Editing a nanobody against a DUF3293 domain-containing protein

The target, a DUF3293 domain-containing protein from Alcaligenaceae: MPNTSNSVCIRQAFDAARYVIEAPGADIVLHIGQASTAARALLIALEANCAALITAYNPGGCVVDHAINQAAQRALQRDTEALGLTSMQGYNSAEDGSPPIEPTVVLFRPSQAEADALAQRYGQLAYVLLGQEGMPVLRWL

The starting binder, a nanobody (VHH): EVQLVESGGGLVQAGESLRLSCAASGSTDGIVFTGWYRQPPGKQREGVAAINSYDVTLYAESVKGRFAISKANAKNTVYLQMNSLRPEDTAVYYCKVIRAMRSYWGQGTQVTVSS

A model of the two together, with the target as the first chain:
Amino acid sequence: MPNTSNSVCIRQAFDAARYVIEAPGADIVLHIGQASTAARALLIALEANCAALITAYNPGGCVVDHAINQAAQRALQRDTEALGLTSMQGYNSAEDGSPPIEPTVVLFRPSQAEADALAQRYGQLAYVLLGQEGMPVLRWL
Amino acid sequence: EVQLVESGGGLVQAGESLRLSCAASGSTDGIVFTGWYRQPPGKQREGVAAINSYDVTLYAESVKGRFAISKANAKNTVYLQMNSLRPEDTAVYYCKVIRAMRSYWGQGTQVTVSS
């Protein structure tokens, strides 16, 4: 029933989602809590000890119109460019690869304060933190 | 619960301006997103403009440069200033907020732009 804890359902959906880095040569598919050899190799190649995957889509975990989501993502892209950090594009999808598809910016070597501030600025509940071992975890805000 | 009341709609001539207001009441702390949407006659509801709790303003391309969204936090009110109105802006305009992982909608206010 809808009055069960919505935070449990949302956490389960975020945990189950596919988080994709669109890296040169091939996409890297991340699953929360599972170390990725490909992600670790990417981090080593970029001399990065971490990355953050952040979206501006669907603030508060609520579906927002595509035009407004696109405008928010463009604003996020400008904010990340202002940081001067290496970045790539990515996206999130449901566990089976189906919609909703949310574009992400993949930031390499952000401080926790920088990543937290970007995600909070766009009303996000969490973002993906990728540690140097290639293991993605959710950082809840 | 959040209740939303839109006002400021009406009938105007093309080229004129209107200002819409969306007053929020109830549990309004923690609103992370307030948006204006519109539903033209016989068409689906579409996003027009939005403002978040960090004052980031967002606009659909069709209204960029003509519409301006703003808020008055002390009044829990968000405004949509609509300038250079065109007949294709004719629609019912709705306010939407997002709070506590839920969306809330107002009842809508009619804007009619005659040529």

Residues are numbered sequentially along each chain, without an antibody numbering scheme. All structures and binding outcomes described here were computed, and none was measured.

The starting nanobody covered a site made of both loops and helices. Its CDR1 and CDR3 met the target loop running from Pro59 to Asp65, and CDR3 also reached target Ile10 and Leu125. CDR2 lay against two helical patches of the target, one at Ile68, Ala71 and Ala72 and the other at Gln120 and Arg121. The framework took part too: binder Tyr37 and Gly47 met target Asp65, and binder Glu61 formed a salt bridge with target Arg74. Each design below was made from, and compared with, the best one so far, called the reference.

1. The first design was N52D+R102T. Binder Asn52, in CDR2, had hydrogen-bonded to the backbone of target Arg121, while Arg102, in CDR3, only grazed target Cys62. The predicted hold on the target was far looser, and the reference stayed. No reliable bound arrangement emerged. Aspartate cannot donate a hydrogen bond as asparagine can, which may have cost the backbone link, but the two edits were not separated.

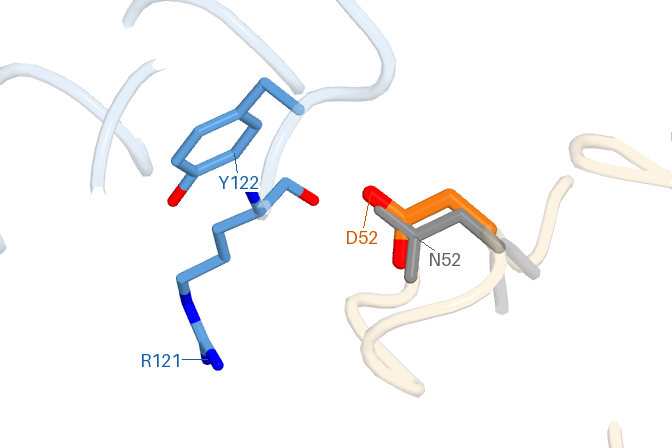
N52D laid onto the earlier design's pose near target Arg121 and Tyr122, with the old side chain gray, the new one orange and target residues blue. In every panel, a dashed line is a polar contact in that particular model; the text counts only contacts that most of the models share.

2. L58I changed a CDR2 leucine that rested against target Ile68, Ala71 and Ala72. It gave a much worse predicted binder and was dropped. The complex could not be modelled with confidence. Isoleucine is as large and as hydrophobic as leucine but branches closer to the backbone, so this helical patch probably needed a particular shape as well as a nonpolar partner.

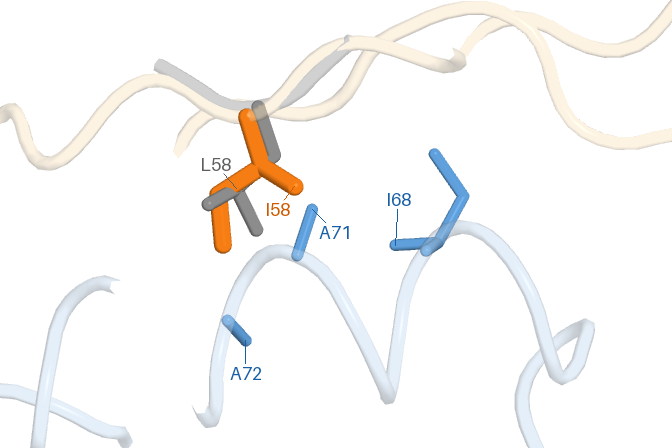
L58I beside target Ile68, Ala71 and Ala72.

3. A100R+S103D altered two CDR3 residues: Ala100 had no consistent contact with the target, and Ser103 brushed target Cys62. In this variant the modelled interaction was strengthened, and it became the reference. Arg100 lay against target Leu125 and hydrogen-bonded to the backbone of Leu141, while Asp103 remained at the margin of Cys62. Binder Met101 also gained a contact with target Asn6 and a main-chain hydrogen bond with Gly60. Arginine's long nonpolar stem and polar tip plausibly suited this spot, though the gain belonged to the pair of edits.

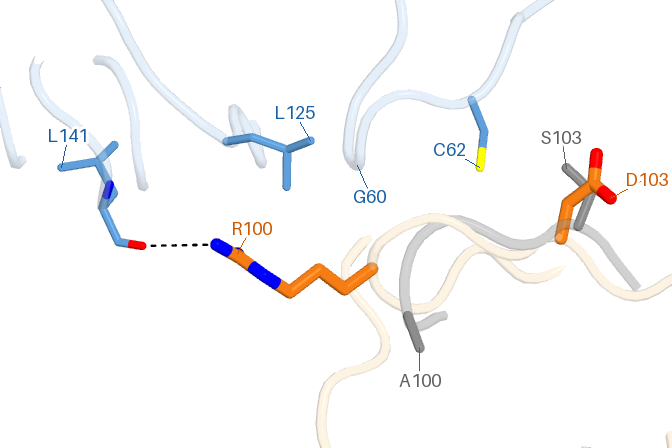
A100R+S103D with target Gly60, Cys62, Leu125 and Leu141.

4. R99K replaced a CDR3 arginine that made no lasting contact with the target. The edit appeared to improve predicted binding and was carried forward into a new reference. Lys99 kept the positive charge and only skimmed target Gly60 and Cys62. Meanwhile, binder Phe33 lost its contact with target Val64, and Met101 lost the one with Asn6. These contacts did not explain the gain.

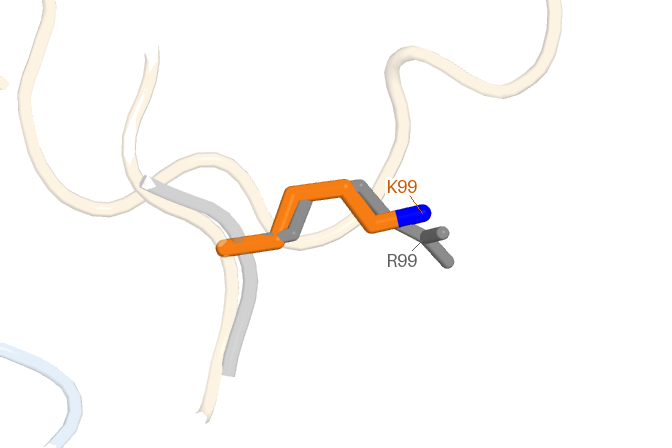
R99K, with no target residue close enough to be drawn.

5. F33Y added a hydroxyl to a CDR1 ring that sat against target Pro59. It was about neutral for predicted binding, so Phe33 stayed. Tyr33 touched both Pro59 and Val64 of the target, and binder Tyr37 gained a hydrogen bond to the backbone of target Asp65. However, binder Val32 parted from target Gly123, and Met101 from target Ser7. Either ring seemed to fit, with gains and losses perhaps cancelling.

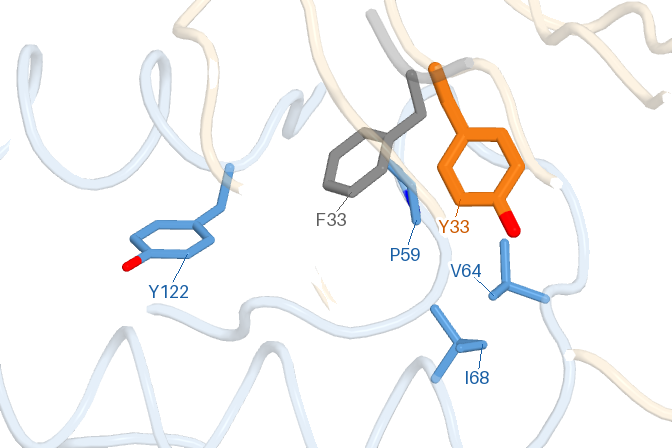
F33Y among target Pro59, Val64, Ile68 and Tyr122.

6. L58D returned to the binder leucine that covered target Ile68, Ala71 and Ala72. The computed grip on the target was far looser, and the edit was discarded. The prediction settled on no trustworthy complex. Aspartate is short and charged, and these nonpolar side chains presumably offered nothing to compensate it for the water it would have to shed.

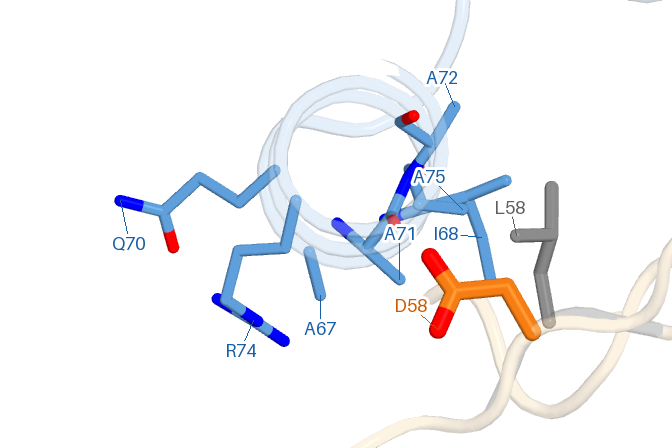
L58D laid onto the earlier design's pose along the target helix bearing Ile68, Ala71 and Ala72.

7. L58F put an aromatic ring in place of the same leucine, again opposite target Ile68, Ala71 and Ala72. The result was a much poorer predicted binder, leaving the reference unchanged. Phe58 kept both alanines and reached target Tyr122 but let go of Ile68. Binder Phe33 regained target Val64, while Val32 lost target Gly123. Together, the isoleucine, aspartate and phenylalanine results suggested that the patch required leucine's combination of size, shape and hydrophobicity.

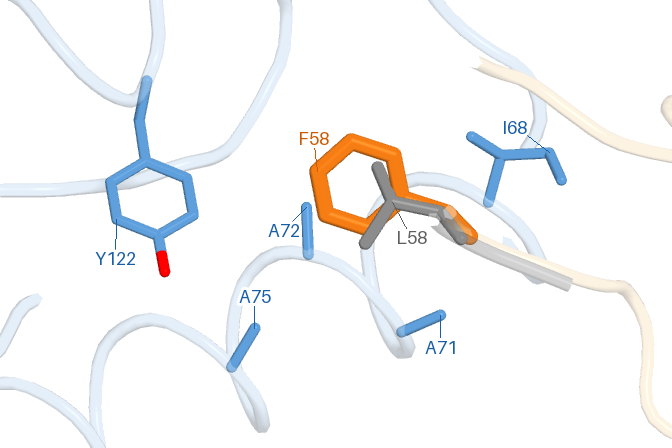
L58F with target Ile68, Ala71, Ala72, Ala75 and Tyr122.

8. K96W replaced a lysine at the base of CDR3 that hydrogen-bonded to the backbone of target Val63. The modelled interaction was greatly strengthened, and this design became the reference. Trp96 gave up that bond and settled against target Val64, and binder Tyr37 gained a hydrogen bond to the backbone of target Asp65. The Tyr37 bond had also appeared with F33Y without a net benefit. The likelier explanation was therefore that a broad ring covered the nonpolar valine while sparing the interface a partly buried charge.

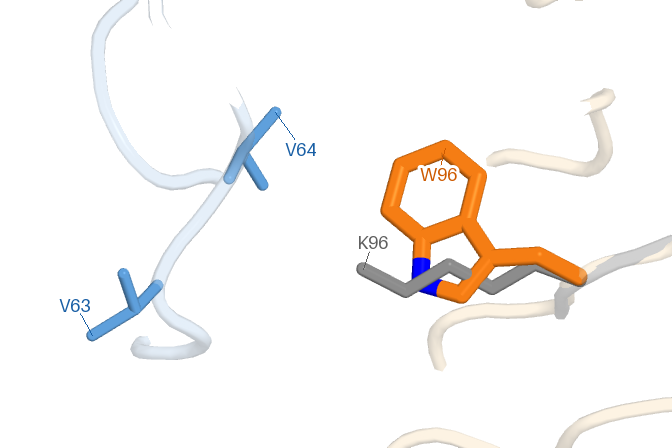
K96W next to target Val63 and Val64.

9. Y54W+V56N changed two CDR2 residues. Tyr54 had lain along target Gln120 and Arg121, and Val56 against target Arg121 and Tyr122. The pair appeared to impair predicted binding severely and was not kept. Trp54 made only glancing contact with Arg121, and Asn56 held Arg121 but not Tyr122. Binder Phe33 picked up target Tyr122, while Val32 lost target Gly123. A bulkier ring and a polar replacement for valine may both have loosened the fit against this helix, but their shares could not be told apart.

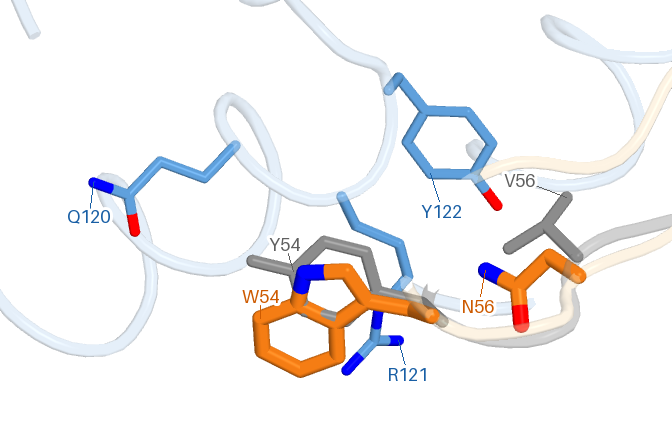
Y54W+V56N facing target Gln120, Arg121 and Tyr122.

10. V56H changed only the binder valine that touched target Arg121 and Tyr122. It was strongly unfavorable for predicted binding, so Val56 remained. His56 leaned on Arg121 and hydrogen-bonded to it but lost Tyr122, which binder Phe33 now contacted. Binder Tyr54 also came away from target Gln120. A new hydrogen bond apparently could not make up for the close fit of a small nonpolar side chain.

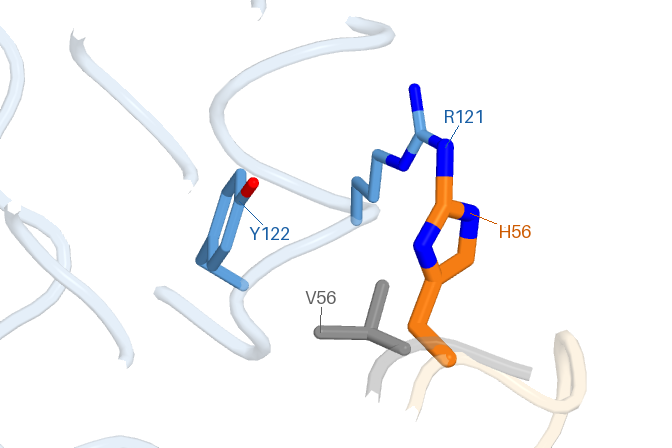
V56H beside target Arg121 and Tyr122.

11. V56Y+R102F combined a CDR2 edit with a CDR3 edit. Val56 had met target Arg121 and Tyr122, and Arg102 in this reference rested on target Met1. The expected hold was far looser, and neither edit was retained. Tyr56 shifted to target Ala75 and Tyr122, leaving Arg121, while Phe102 merely brushed target Ser5 and Cys62. Again binder Phe33 gained target Tyr122 and Tyr54 lost Gln120. The larger residue at 56 may have displaced CDR2, although losing the Met1 contact could also have mattered.

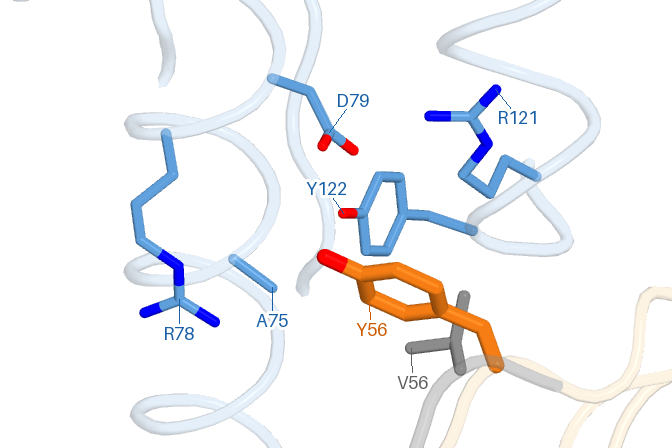
V56Y with target Ala75, Arg78, Asp79, Arg121 and Tyr122.

12. Y54K+I98E introduced opposite charges into CDR2 and CDR3. Tyr54 had contacted target Gln120 and Arg121, and Ile98 target Pro59 and Cys62. This made a far worse predicted binder, and the reference stood. No dependable binding geometry was found. Lysine would have put a positive charge near Arg121, and glutamate a negative one against a largely nonpolar stretch of loop. Either could have been responsible.

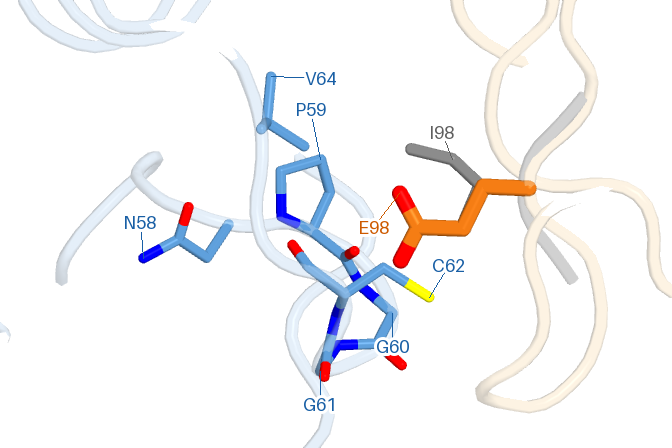
I98E laid onto the earlier design's pose by the target loop containing Pro59, Gly60, Cys62 and Val64.

13. V32L+V56Y enlarged two binder valines: Val32 in CDR1, which touched target Gly123, and Val56, which touched target Arg121 and Tyr122. The computed interaction was weakened, and the design was set aside. Leu32 kept the Gly123 contact. Tyr56 left Arg121 for Ala75, while staying against Tyr122 and hydrogen-bonding to it. Binder Phe33 gained target Tyr122, and Tyr54 lost Gln120. The loss was milder than with V56Y+R102F, but the recurring change in CDR2 contacts again suggested crowding at 56. The effect of Leu32 alone remained unknown.

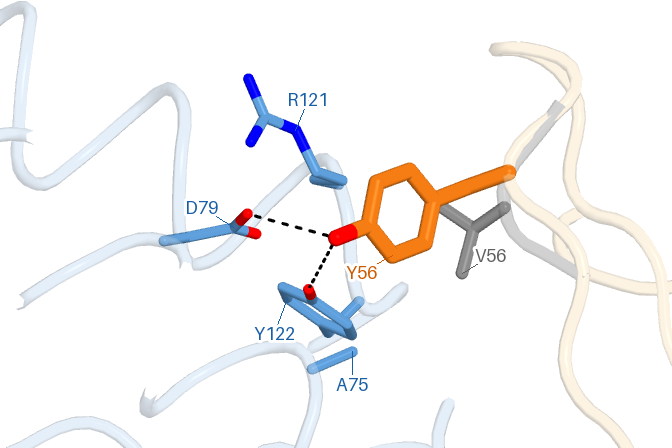
V56Y near target Ala75, Asp79, Arg121 and Tyr122.

14. V56N+D103G replaced the binder valine facing target Arg121 and Tyr122, along with a CDR3 aspartate that only skirted target Cys62. The edits appeared to harm predicted binding greatly and were not adopted. The modelled placement was too uncertain to read contacts from. Asparagine is close to valine in size but polar, so it may have suited the patch poorly, and glycine may have made CDR3 more flexible. Neither edit was tested alone.

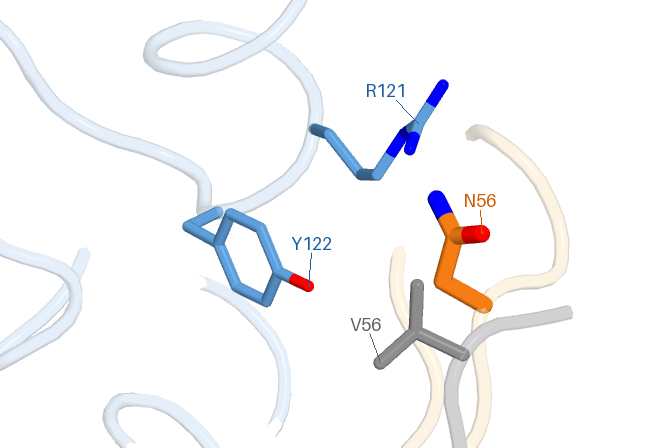
V56N by target Arg121 and Tyr122.

15. V56Y+R100L changed Val56, which met target Arg121 and Tyr122, and Arg100, which lay on target Leu125 and hydrogen-bonded to the backbone of Leu141. The pair was highly unfavorable for predicted binding, and the reference was kept. Tyr56 retained both of valine's partners this time, yet binder Tyr54 still lost target Gln120. Leu100 stayed on Leu125 but had no side-chain donor for Leu141. Binder Lys64 also came close to the like-charged target Arg78. Crowding, the missing hydrogen bond and repulsion could all have contributed.

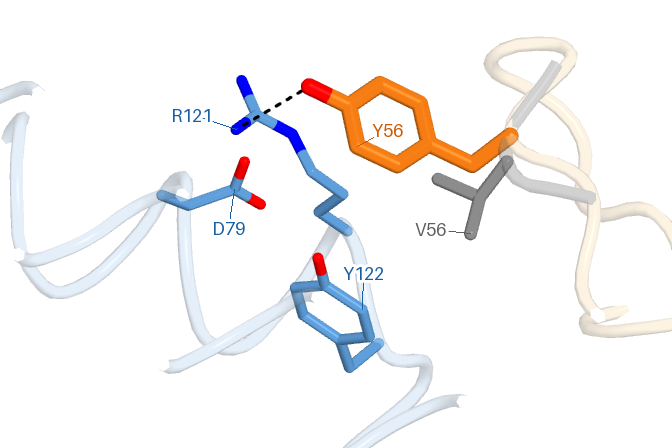
V56Y alongside target Asp79, Arg121 and Tyr122.

The best design overall was the eighth, carrying K96W+R99K+A100R+S103D, all in CDR3. It was predicted to bind far better than the starting nanobody, and its interface was modelled with confidence.

Its sequence: EVQLVESGGGLVQAGESLRLSCAASGSTDGIVFTGWYRQPPGKQREGVAAINSYDVTLYAESVKGRFAISKANAKNTVYLQMNSLRPEDTAVYYCWVIKRMRDYWGQGTQVTVSS

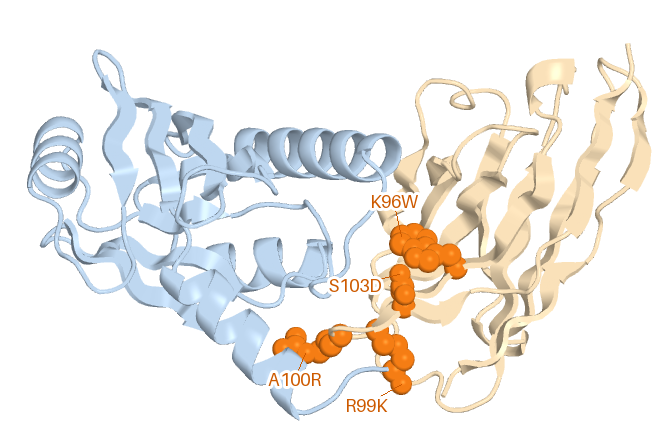
The whole final complex, with the target pale blue, the binder pale orange and the side chains that differ from the start shown as orange spheres.

For this target, the predictions favored keeping CDR2 closely fitted to the helices. That meant leucine at binder position 58 against target Ile68, Ala71 and Ala72, and a small nonpolar valine at 56 against Arg121 and Tyr122. Binder Asn52, bonded to the Arg121 backbone, and Tyr54, along Gln120 and Arg121, also looked worth keeping, though they were only changed in pairs.

Along the target's Pro59 to Asp65 loop, the predictions favored nonpolar cover: above all tryptophan at binder position 96 over Val64, with phenylalanine or tyrosine at 33 and the original isoleucine at 98. Elsewhere in CDR3 they favored lysine at 99, for unclear reasons, and arginine at 100, reaching target Leu125 and Leu141, introduced together with aspartate at 103. Binder Met101 and framework residues Tyr37, Gly47 and Glu61 also carried contacts but were never edited.

The predictions argued against reshaping position 58, placing larger or polar residues at 56, and adding charge against nonpolar patches. They also showed that a new hydrogen bond need not improve a design when the packing around it is disturbed.